Target, a DUF2795 domain-containing protein from Streptosporangiales: MAQASFIEVQKFLSGVDYPASKEQLVQHAKSKGADKQAMEALEALPDQEYDGPNKVSQAVAKSS

Starting antibody Fv, numbered sequentially along each chain: VH: QVQLVQSGAEVKKPGSSVKVSCKASGGLDDDFNYSWVRQAPGQGLEYLGWINPFYGEAKYNEKFKGRVTITADKSTSTAYMELSSLRSEDTAVYYCARGGDTPTTGGDFYYWGQGTMVTVSS VL: DVVMTQSPLSLPVTLGQPASISCRSSQSYVYSDGNTYLYWFQQRPGQSPRRLIYKVSNLDSGVPDRFSGSGSGTDFTLKISRVEAEDVGVYYCMQRIQGLRTFGQGTKLEIK

Computed backbone of the complex, before any changes:
């Protein structure tokens, strides 16, 4: 489940200007039309700054 | 730690193109932007754009109006910047730079290449 | 368009004395997390730029603690508490706003 979740999330994070906070990731994904599952995964992230896409994927996996 | 090694100096004629390379020791890291900055002789720093190797999508300073193309080739651990329709005012040192890890190196432009002099003259 | 204006553009300083460089942004942009992505760089003669400070006040590893950054909104400052000979060079501020990175014009620090 976690593996599928972070693959789905990355679809909506193309073009994020890293480093990015949780709030910046959520707003970017929303602007990209992220579905409910992706938005829930991002909103469940630890409230911190992320250096890049792999750091986000790792955090999504741990949060699920 | 991370080293960015750029291609050698180039002399170009107006109207031509130049492609500058930036090879990253240890490979291109998907978690970082690779950025390009230039500095004309005696002038300040000017941002050109960036690419993140994970997405493969580049973003550009609009000032250059499609004259700049930034790419990344993970198989050769190299980022590229190509500037077309060269003019004399494009004479500059071109730098590549990478972001750094948090907490001590976080954010933009932490690692810098040695610079590549591009001279545009008739 | 974002404009970053540095003051002074030329800064002669006596060895051992403090130095202060101002950077003013034409736009205030604070991200929703409270961060301002304002950076300071040093470029020694003949060298590539070196980052000193990220996000207004965070000193990079290996940068002497005589350097400090401060500010908020549109007004930012780089300070050197005691200038040393190795500090000669040009100092740039830079701000990231929505993907755009804009450098100040540079401040040339010289020992008089």
């Amino acid at each position: 489940m976690a593996q599928a979740s972070f693959i789905e999330v990355q679809k909506f994070l193309s073009g994020v200007d890293y480093p990015a906070s949780k709030e910046q990731l959520v707003q970017h994904a929303k602007s990209k039309g992220a579905d409910k599952q992706a938005m829930e995964a991002l909103e469940a992230l630890p409230d911190q700054e992320y250096d890049g896409p792999n750091k986000v994927s790792q955090a999504v996996a741990k949060s699920s | 730690q991370v080293q960015l090694v750029q291609s050698g100096a180039e002399v170009k004629k107006p109207g031509s193109s130049v492609k500058v390379s930036c090879k990253a020791s240890g490979g291109l890291d998907d978690d970082f932007n690779y950025s390009w900055v230039r500095q004309a002789p005696g002038q300040g720093l000017e941002y050109l754009g960036w690419i993140n190797p994970f997405y493969g999508e580049a973003k550009y300073n609009e000032k250059f109006k499609g004259r700049v193309t930034i790419t990344a080739d993970k198989s050769t651990s190299t980022a590229y910047m190509e500037l077309s329709s060269l003019r004399s005012e494009d004479t500059a040192v071109y730098y590549c730079a990478r972001g750094g890890d948090t907490p001590t190196t976080g954010g933009d432009f932490y690692y810098w290449g040695q610079g590549t002099m591009v001279t545009v003259s008739s | 368009d974002v404009v970053m204006t540095q003051s002074p553009l030329s800064l002669p300083v006596t060895l051992g004395q403090p130095a202060s460089i101002s950077c003013r942004s034409s736009q205030s942009y604070v991200y929703s997390d409270g961060n301002t992505y304002l950076y300071w760089f040093q470029q020694r003669p003949g060298q590539s730029p070196r980052r000193l400070i990220y996000k207004v006040s965070n000193l990079d590893s290996g940068v002497p603690d005589r350097f400090s950054g401060s500010g908020s909104g549109t007004d930012f400052t780089l300070k050197i508490s005691r200038v040393e000979a190795e500090d000669v060079g040009v100092y740039y501020c830079m701000q990231r706003i929505q993907g755009l990175r804009t450098f100040g014009q540079g401040t040339k620090l010289e020992i008089k």

All structures and binding effects here were predicted from computer models, not measured.

## Candidate 1

Swapping light-chain arginine 101 to histidine in CDR-L3 seemed to diminish predicted affinity sharply. Arg101 had formed a salt bridge with target Asp17, which the shorter, mostly neutral histidine probably could not replace. No reliable pose emerged, and the starting design remained the reference.

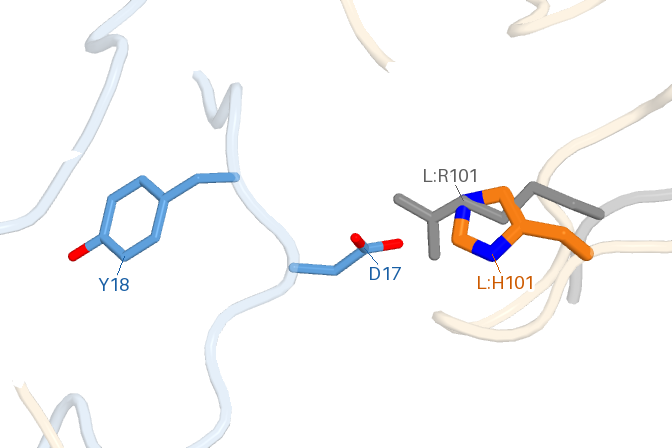
Light-chain arginine 101 (gray) to histidine (orange), with target Asp17 and Tyr18 (blue). Dashes in these pictures mark polar contacts in a single prediction; some don't hold up in repeat predictions, and the text doesn't count them.

## Candidate 2

With light-chain aspartate 33 to leucine and arginine 101 to asparagine installed, the binder was predicted to be inferior. In CDR-L1, Leu33 traded hydrogen bonds to target Ser21 and Gln24 for packing against Asp47 and Gln48. Asn101 lost the bridge to target Asp17. Either loss could have mattered.

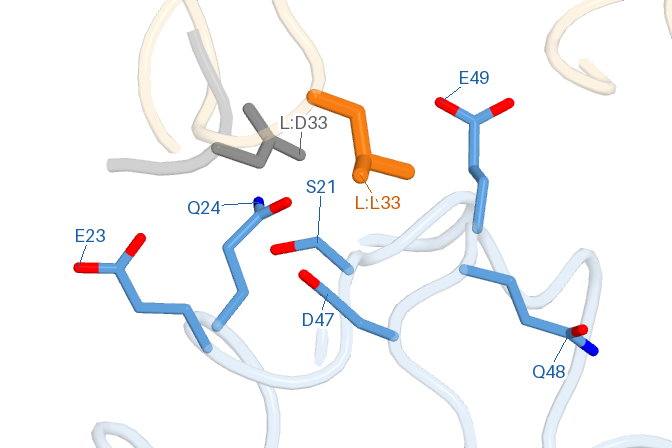
Light-chain aspartate 33 to leucine, with target Ser21, Gln24, Asp47 and Gln48.

## Candidate 3

Introducing heavy-chain leucine 28 to isoleucine, asparagine 52 to glutamine and tyrosine 55 to arginine, plus light-chain tyrosine 31 to asparagine, raised predicted affinity. This became the reference.

In CDR-H2, the longer Gln52 rested against target Pro53, which asparagine had only grazed. Arg55 gave up tyrosine's broad contacts, hydrogen-bonding to the target's Gln10 backbone and touching Ser14. Heavy-chain position 28 still made no steady contact, while light-chain Asn31 only brushed target Gln24, where tyrosine had packed.

Heavy-chain Asp30 and Asp31 gained hydrogen bonds to target Asn54 and Gly52 respectively, perhaps outweighing light-chain bonds lost to target Glu23, Gln24 and Glu49. No single swap could be credited.

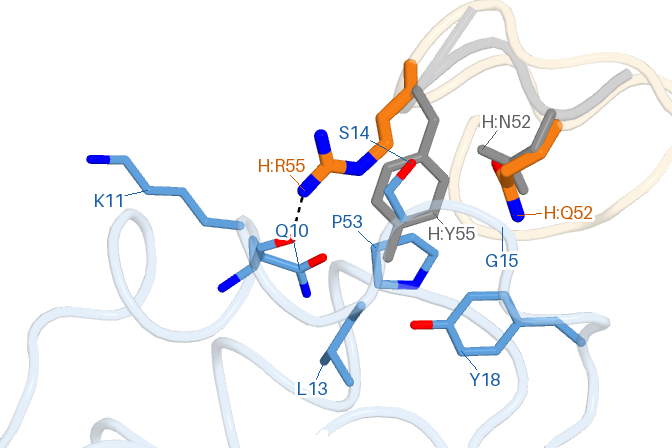
Heavy-chain tyrosine 55 to arginine and asparagine 52 to glutamine, with target Gln10, Ser14 and Pro53.

## Candidate 4

After heavy-chain asparagine 33 to leucine and glycine 100 to arginine, modelled binding deteriorated severely, leaving no trustworthy pose. Asn33 in CDR-H1 had hydrogen-bonded to the target's Tyr18 backbone, which a leucine side chain cannot do. Arginine may also have crowded CDR-H3, where glycine had skimmed target Asp51.

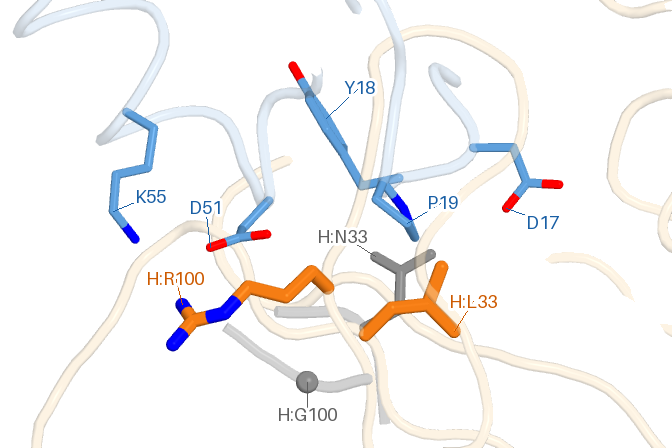
Heavy-chain asparagine 33 to leucine and glycine 100 to arginine, overlaid on the reference pose with target Tyr18 and Asp51.

## Candidate 5

Heavy-chain aspartate 31 to glutamine, arginine 55 to serine, glycine 100 to lysine and threonine 102 to valine: a far poorer predicted binder than the reference. It could not be placed confidently. Asp31 had gripped target Gly52, Asn54 and Lys55, and Thr102 had hydrogen-bonded to target Asp51. Removing that carboxylate and hydroxyl plausibly contributed.

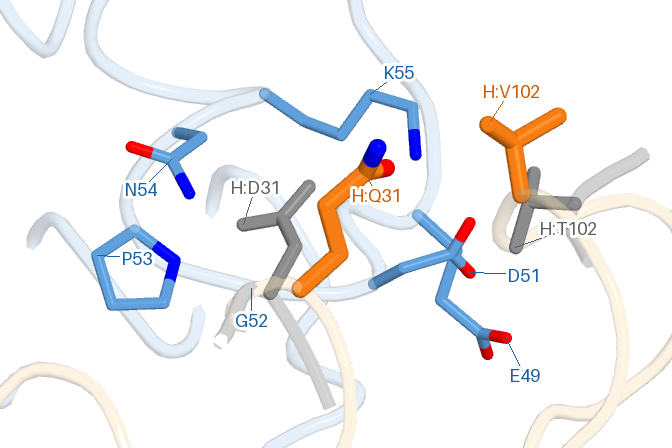
Heavy-chain aspartate 31 to glutamine and threonine 102 to valine, overlaid on the reference pose with target Asp51, Asn54 and Lys55.

## Candidate 6

Swapping heavy-chain asparagine 33 to valine, tryptophan 50 to methionine, phenylalanine 54 to threonine and threonine 102 to histidine appeared to cut computed affinity drastically. The old aromatics had covered target Asp17, Gln10, Pro53 and Asn54, and the polar pair had bonded to target Tyr18 and Asp51. No dependable pose remained, and the damage could not be apportioned.

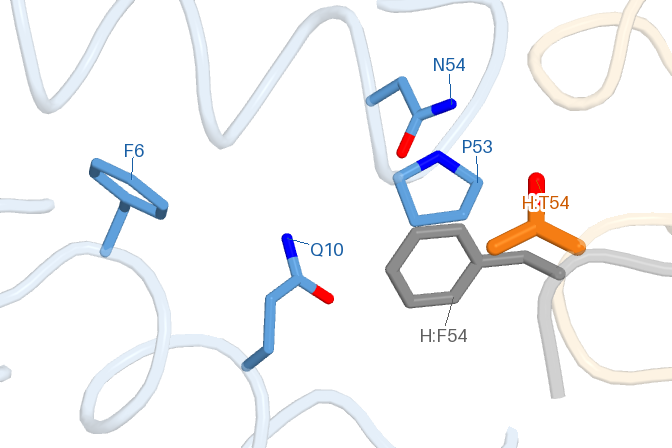
Heavy-chain phenylalanine 54 to threonine, with target Gln10, Pro53 and Asn54.

## Candidate 7

With heavy-chain phenylalanine 32 to lysine and phenylalanine 54 to leucine installed, the binder was predicted to be superior, and both were carried forward. Lys32 kept the packing against target Asp51 and added a salt bridge, a plausible benefit beside an acidic loop. The smaller Leu54 retained only target Pro53. Heavy-chain Asp30 and Arg55 lost hydrogen bonds, apparently a tolerable cost.

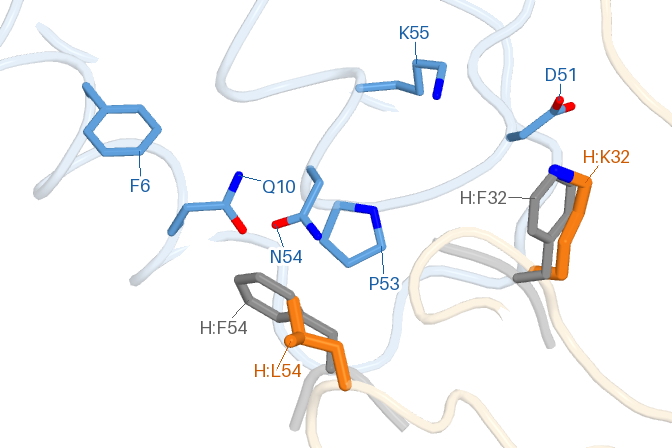
Heavy-chain phenylalanine 54 to leucine and phenylalanine 32 to lysine, with target Asp51 and Pro53.

## Candidate 8

Introducing heavy-chain glycine 106 to alanine lowered expected affinity. Neither residue contacted the target steadily, but heavy-chain Thr102 lost its backbone hydrogen bond to target Asp51 and its packing against Glu49. The added methyl may have reshaped CDR-H3.

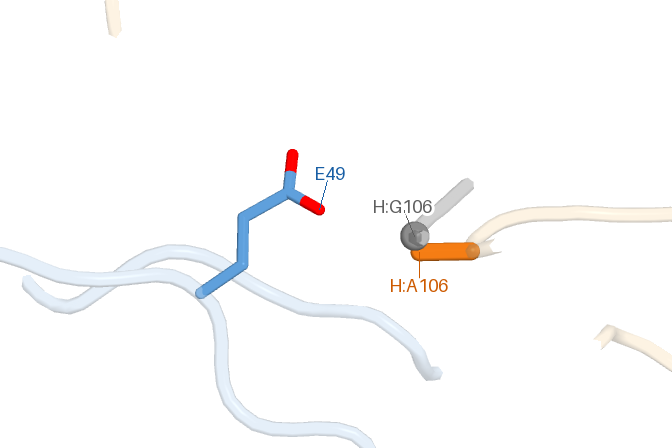
Heavy-chain glycine 106 to alanine, with target Glu49.

## Candidate 9

Predicted binding after heavy-chain aspartate 108 to histidine deteriorated. This CDR-H3 position only skirted the target around Pro19 with either residue. However, heavy-chain Lys32, Asn33 and Trp50 all lost packing, suggesting that the ring disturbed the fit indirectly.

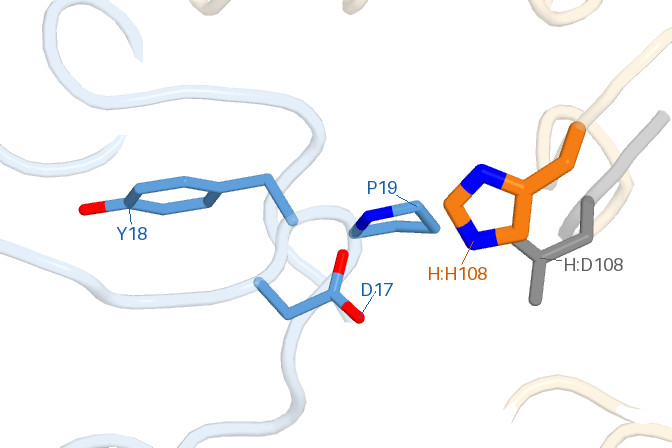
Heavy-chain aspartate 108 to histidine, with target Asp17, Tyr18 and Pro19.

## Candidate 10

Heavy-chain leucine 54 to asparagine and arginine 55 to glutamine: a much poorer binder than the reference, by prediction. The amides added hydrogen bonds to the target's Asn54 and its Gly15 and Val16 backbone. Meanwhile, heavy-chain Asp31 lost its salt bridge, and Asn33 and Trp50 lost packing against target Tyr18 and Val16. New hydrogen bonds must repay the cost of shedding water, and these apparently offered too little.

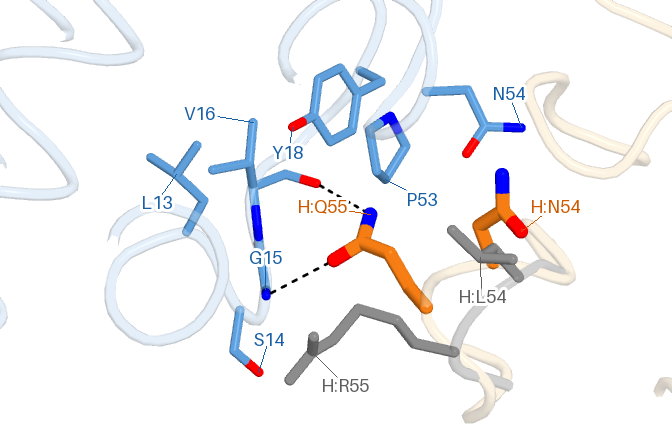
Heavy-chain arginine 55 to glutamine and leucine 54 to asparagine, with target Gly15, Val16 and Asn54.

## Candidate 11

Reverting heavy-chain lysine 32 to phenylalanine and arginine 55 to tyrosine seemed to diminish modelled affinity greatly. Tyrosine engaged target Gln10, Leu13, Ser14 and Pro53, where arginine had made only glancing contact. Phe32, though, scarcely reached target Asp51, so losing lysine's charge and packing may have outweighed those gains.

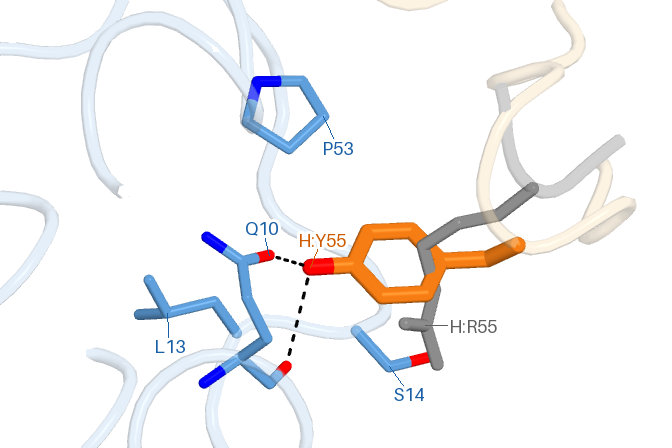
Heavy-chain arginine 55 to tyrosine, with target Gln10, Leu13, Ser14 and Pro53.

## Candidate 12

With heavy-chain aspartate 31 to asparagine installed, the binder was predicted to be far inferior, with no credible pose. Aspartate had hydrogen-bonded to the target's Asn54 and Lys55 backbone and paired with that lysine's charge. Since asparagine is nearly the same size, the carboxylate itself appeared important.

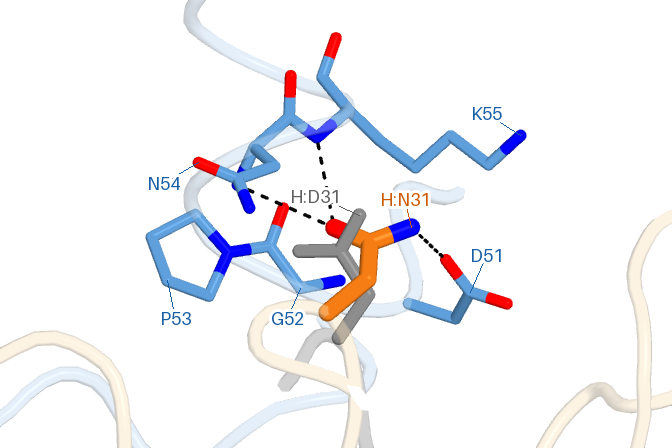
Heavy-chain aspartate 31 to asparagine, with target Gly52, Asn54 and Lys55.

## Candidate 13

Introducing heavy-chain aspartate 31 to serine lowered computed affinity steeply, again leaving the pose unresolved. Target Asn54 and Lys55 lay near the start of a helix, where exposed backbone NH groups generally welcome a negative charge. Short, neutral serine probably capped them poorly.

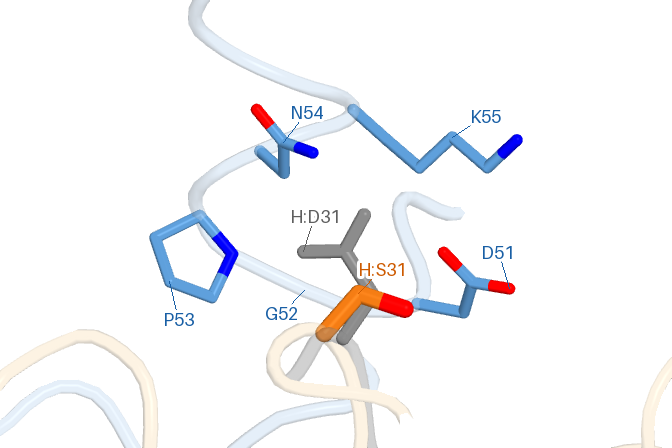
Heavy-chain aspartate 31 to serine, with target Gly52, Asn54 and Lys55.

## Candidate 14

After heavy-chain asparagine 33 to aspartate, predicted binding deteriorated badly, and no convincing complex emerged. Asparagine's amide can donate a hydrogen bond to the target's Tyr18 backbone, whereas a carboxylate cannot. Nearby target Asp17 may also have repelled it.

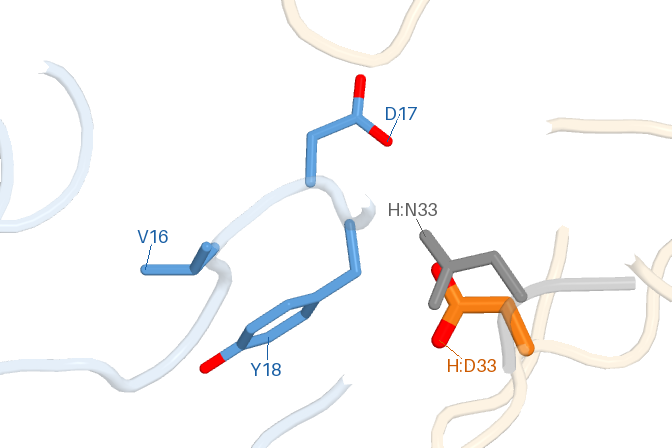
Heavy-chain asparagine 33 to aspartate, with target Val16, Asp17 and Tyr18.

## Candidate 15

Heavy-chain aspartate 31 to threonine and asparagine 33 to tyrosine: expected to bind far more poorly than the reference. The pose was uncertain, but both swaps replaced residues that had bonded to target backbone, at Asn54, Lys55 and Tyr18. The result matched earlier swaps at both positions.

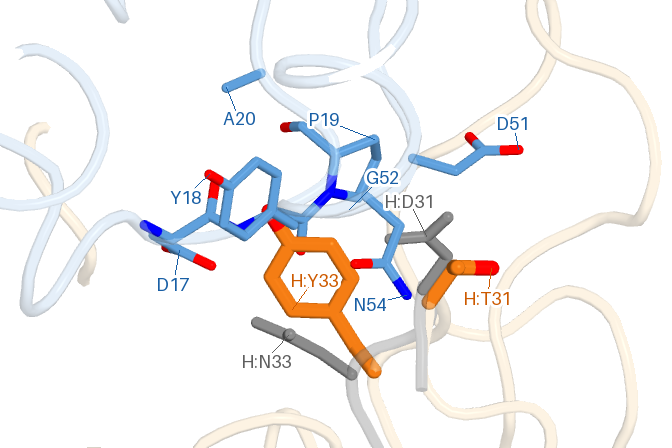
Heavy-chain aspartate 31 to threonine and asparagine 33 to tyrosine, overlaid on the reference pose with target Tyr18 and Asn54.

## Candidate 16

Swapping heavy-chain tyrosine 110 to glycine seemed to enhance predicted affinity, giving a new reference. Neither residue touched the target consistently, so direct contacts did not explain it. CDR-H3 may have relaxed and let the binder resettle: heavy-chain Arg55 regained its bond to the target's Gln10 backbone, and light-chain Ser32 met target Glu23. Heavy-chain Glu57 lost its bond to target Ser14, and heavy-chain Asp31 lost its salt bridge, hinting that Asp31's bonds to the target backbone mattered more.

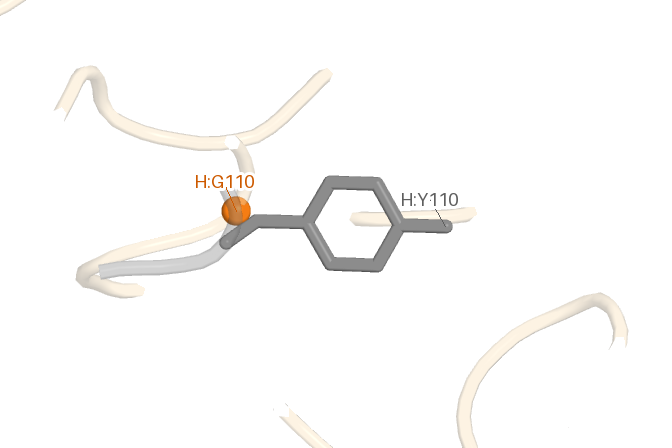
Heavy-chain tyrosine 110 to glycine, with no target residue near enough to draw.

## Candidate 17

With heavy-chain lysine 32 to asparagine installed, the binder was modelled as inferior. Lysine had lain against target Asp51, which the shorter, uncharged asparagine hardly reached. Light-chain Ser32 also lost its packing, and a new salt bridge from heavy-chain Asp29 to target Lys55 apparently did not compensate.

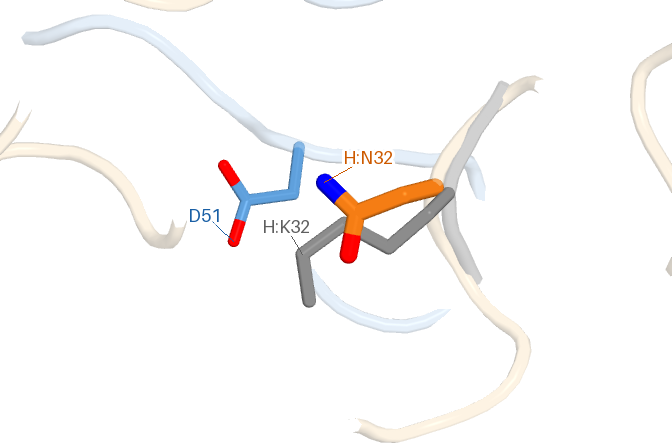
Heavy-chain lysine 32 to asparagine, with target Asp51.

## What the predictions favored

Candidate 16 was the best overall, predicted to bind far better than the start: VH: QVQLVQSGAEVKKPGSSVKVSCKASGGIDDDKNYSWVRQAPGQGLEYLGWIQPLRGEAKYNEKFKGRVTITADKSTSTAYMELSSLRSEDTAVYYCARGGDTPTTGGDFGYWGQGTMVTVSS VL: DVVMTQSPLSLPVTLGQPASISCRSSQSYVNSDGNTYLYWFQQRPGQSPRRLIYKVSNLDSGVPDRFSGSGSGTDFTLKISRVEAEDVGVYYCMQRIQGLRTFGQGTKLEIK

It carried heavy-chain Ile28, Lys32, Gln52, Leu54, Arg55 and Gly110, plus light-chain Asn31.

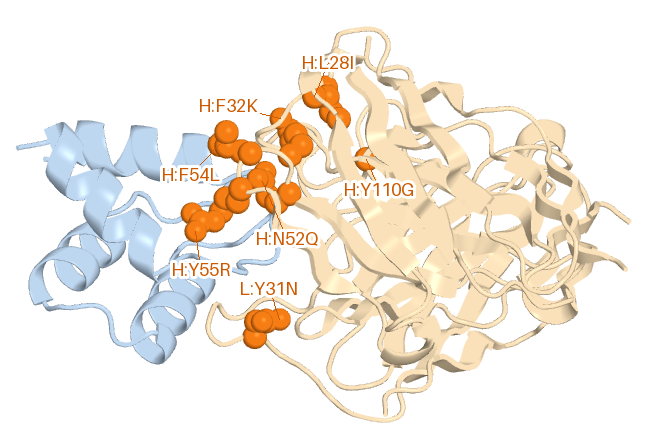
The final complex, with the target pale blue, the binder pale orange and changed side chains as orange spheres.

The predictions most clearly favored three anchors: a carboxylate at heavy-chain 31 for the target's Asn54 and Lys55 backbone, asparagine at heavy-chain 33 for its Tyr18 backbone, and arginine at light-chain 101 for its Asp17. They also preferred long, positive lysine at heavy-chain 32 beside target Asp51.

Other contacts were never tested singly. Light-chain Arg96 and Lys55 paired with target Asp17 and Glu49. On the heavy chain, Trp50 covered target Val16 and Asp17, Thr102 hydrogen-bonded to target Asp51, and Gln52, Leu54 and Arg55 gathered around target Pro53.

The models disfavored replacing the anchors, even conservatively, and enlarging heavy-chain Gly106 or Asp108. Extra contacts from CDR-H2 did not rescue candidates that also loosened CDR-H1's hold on the target.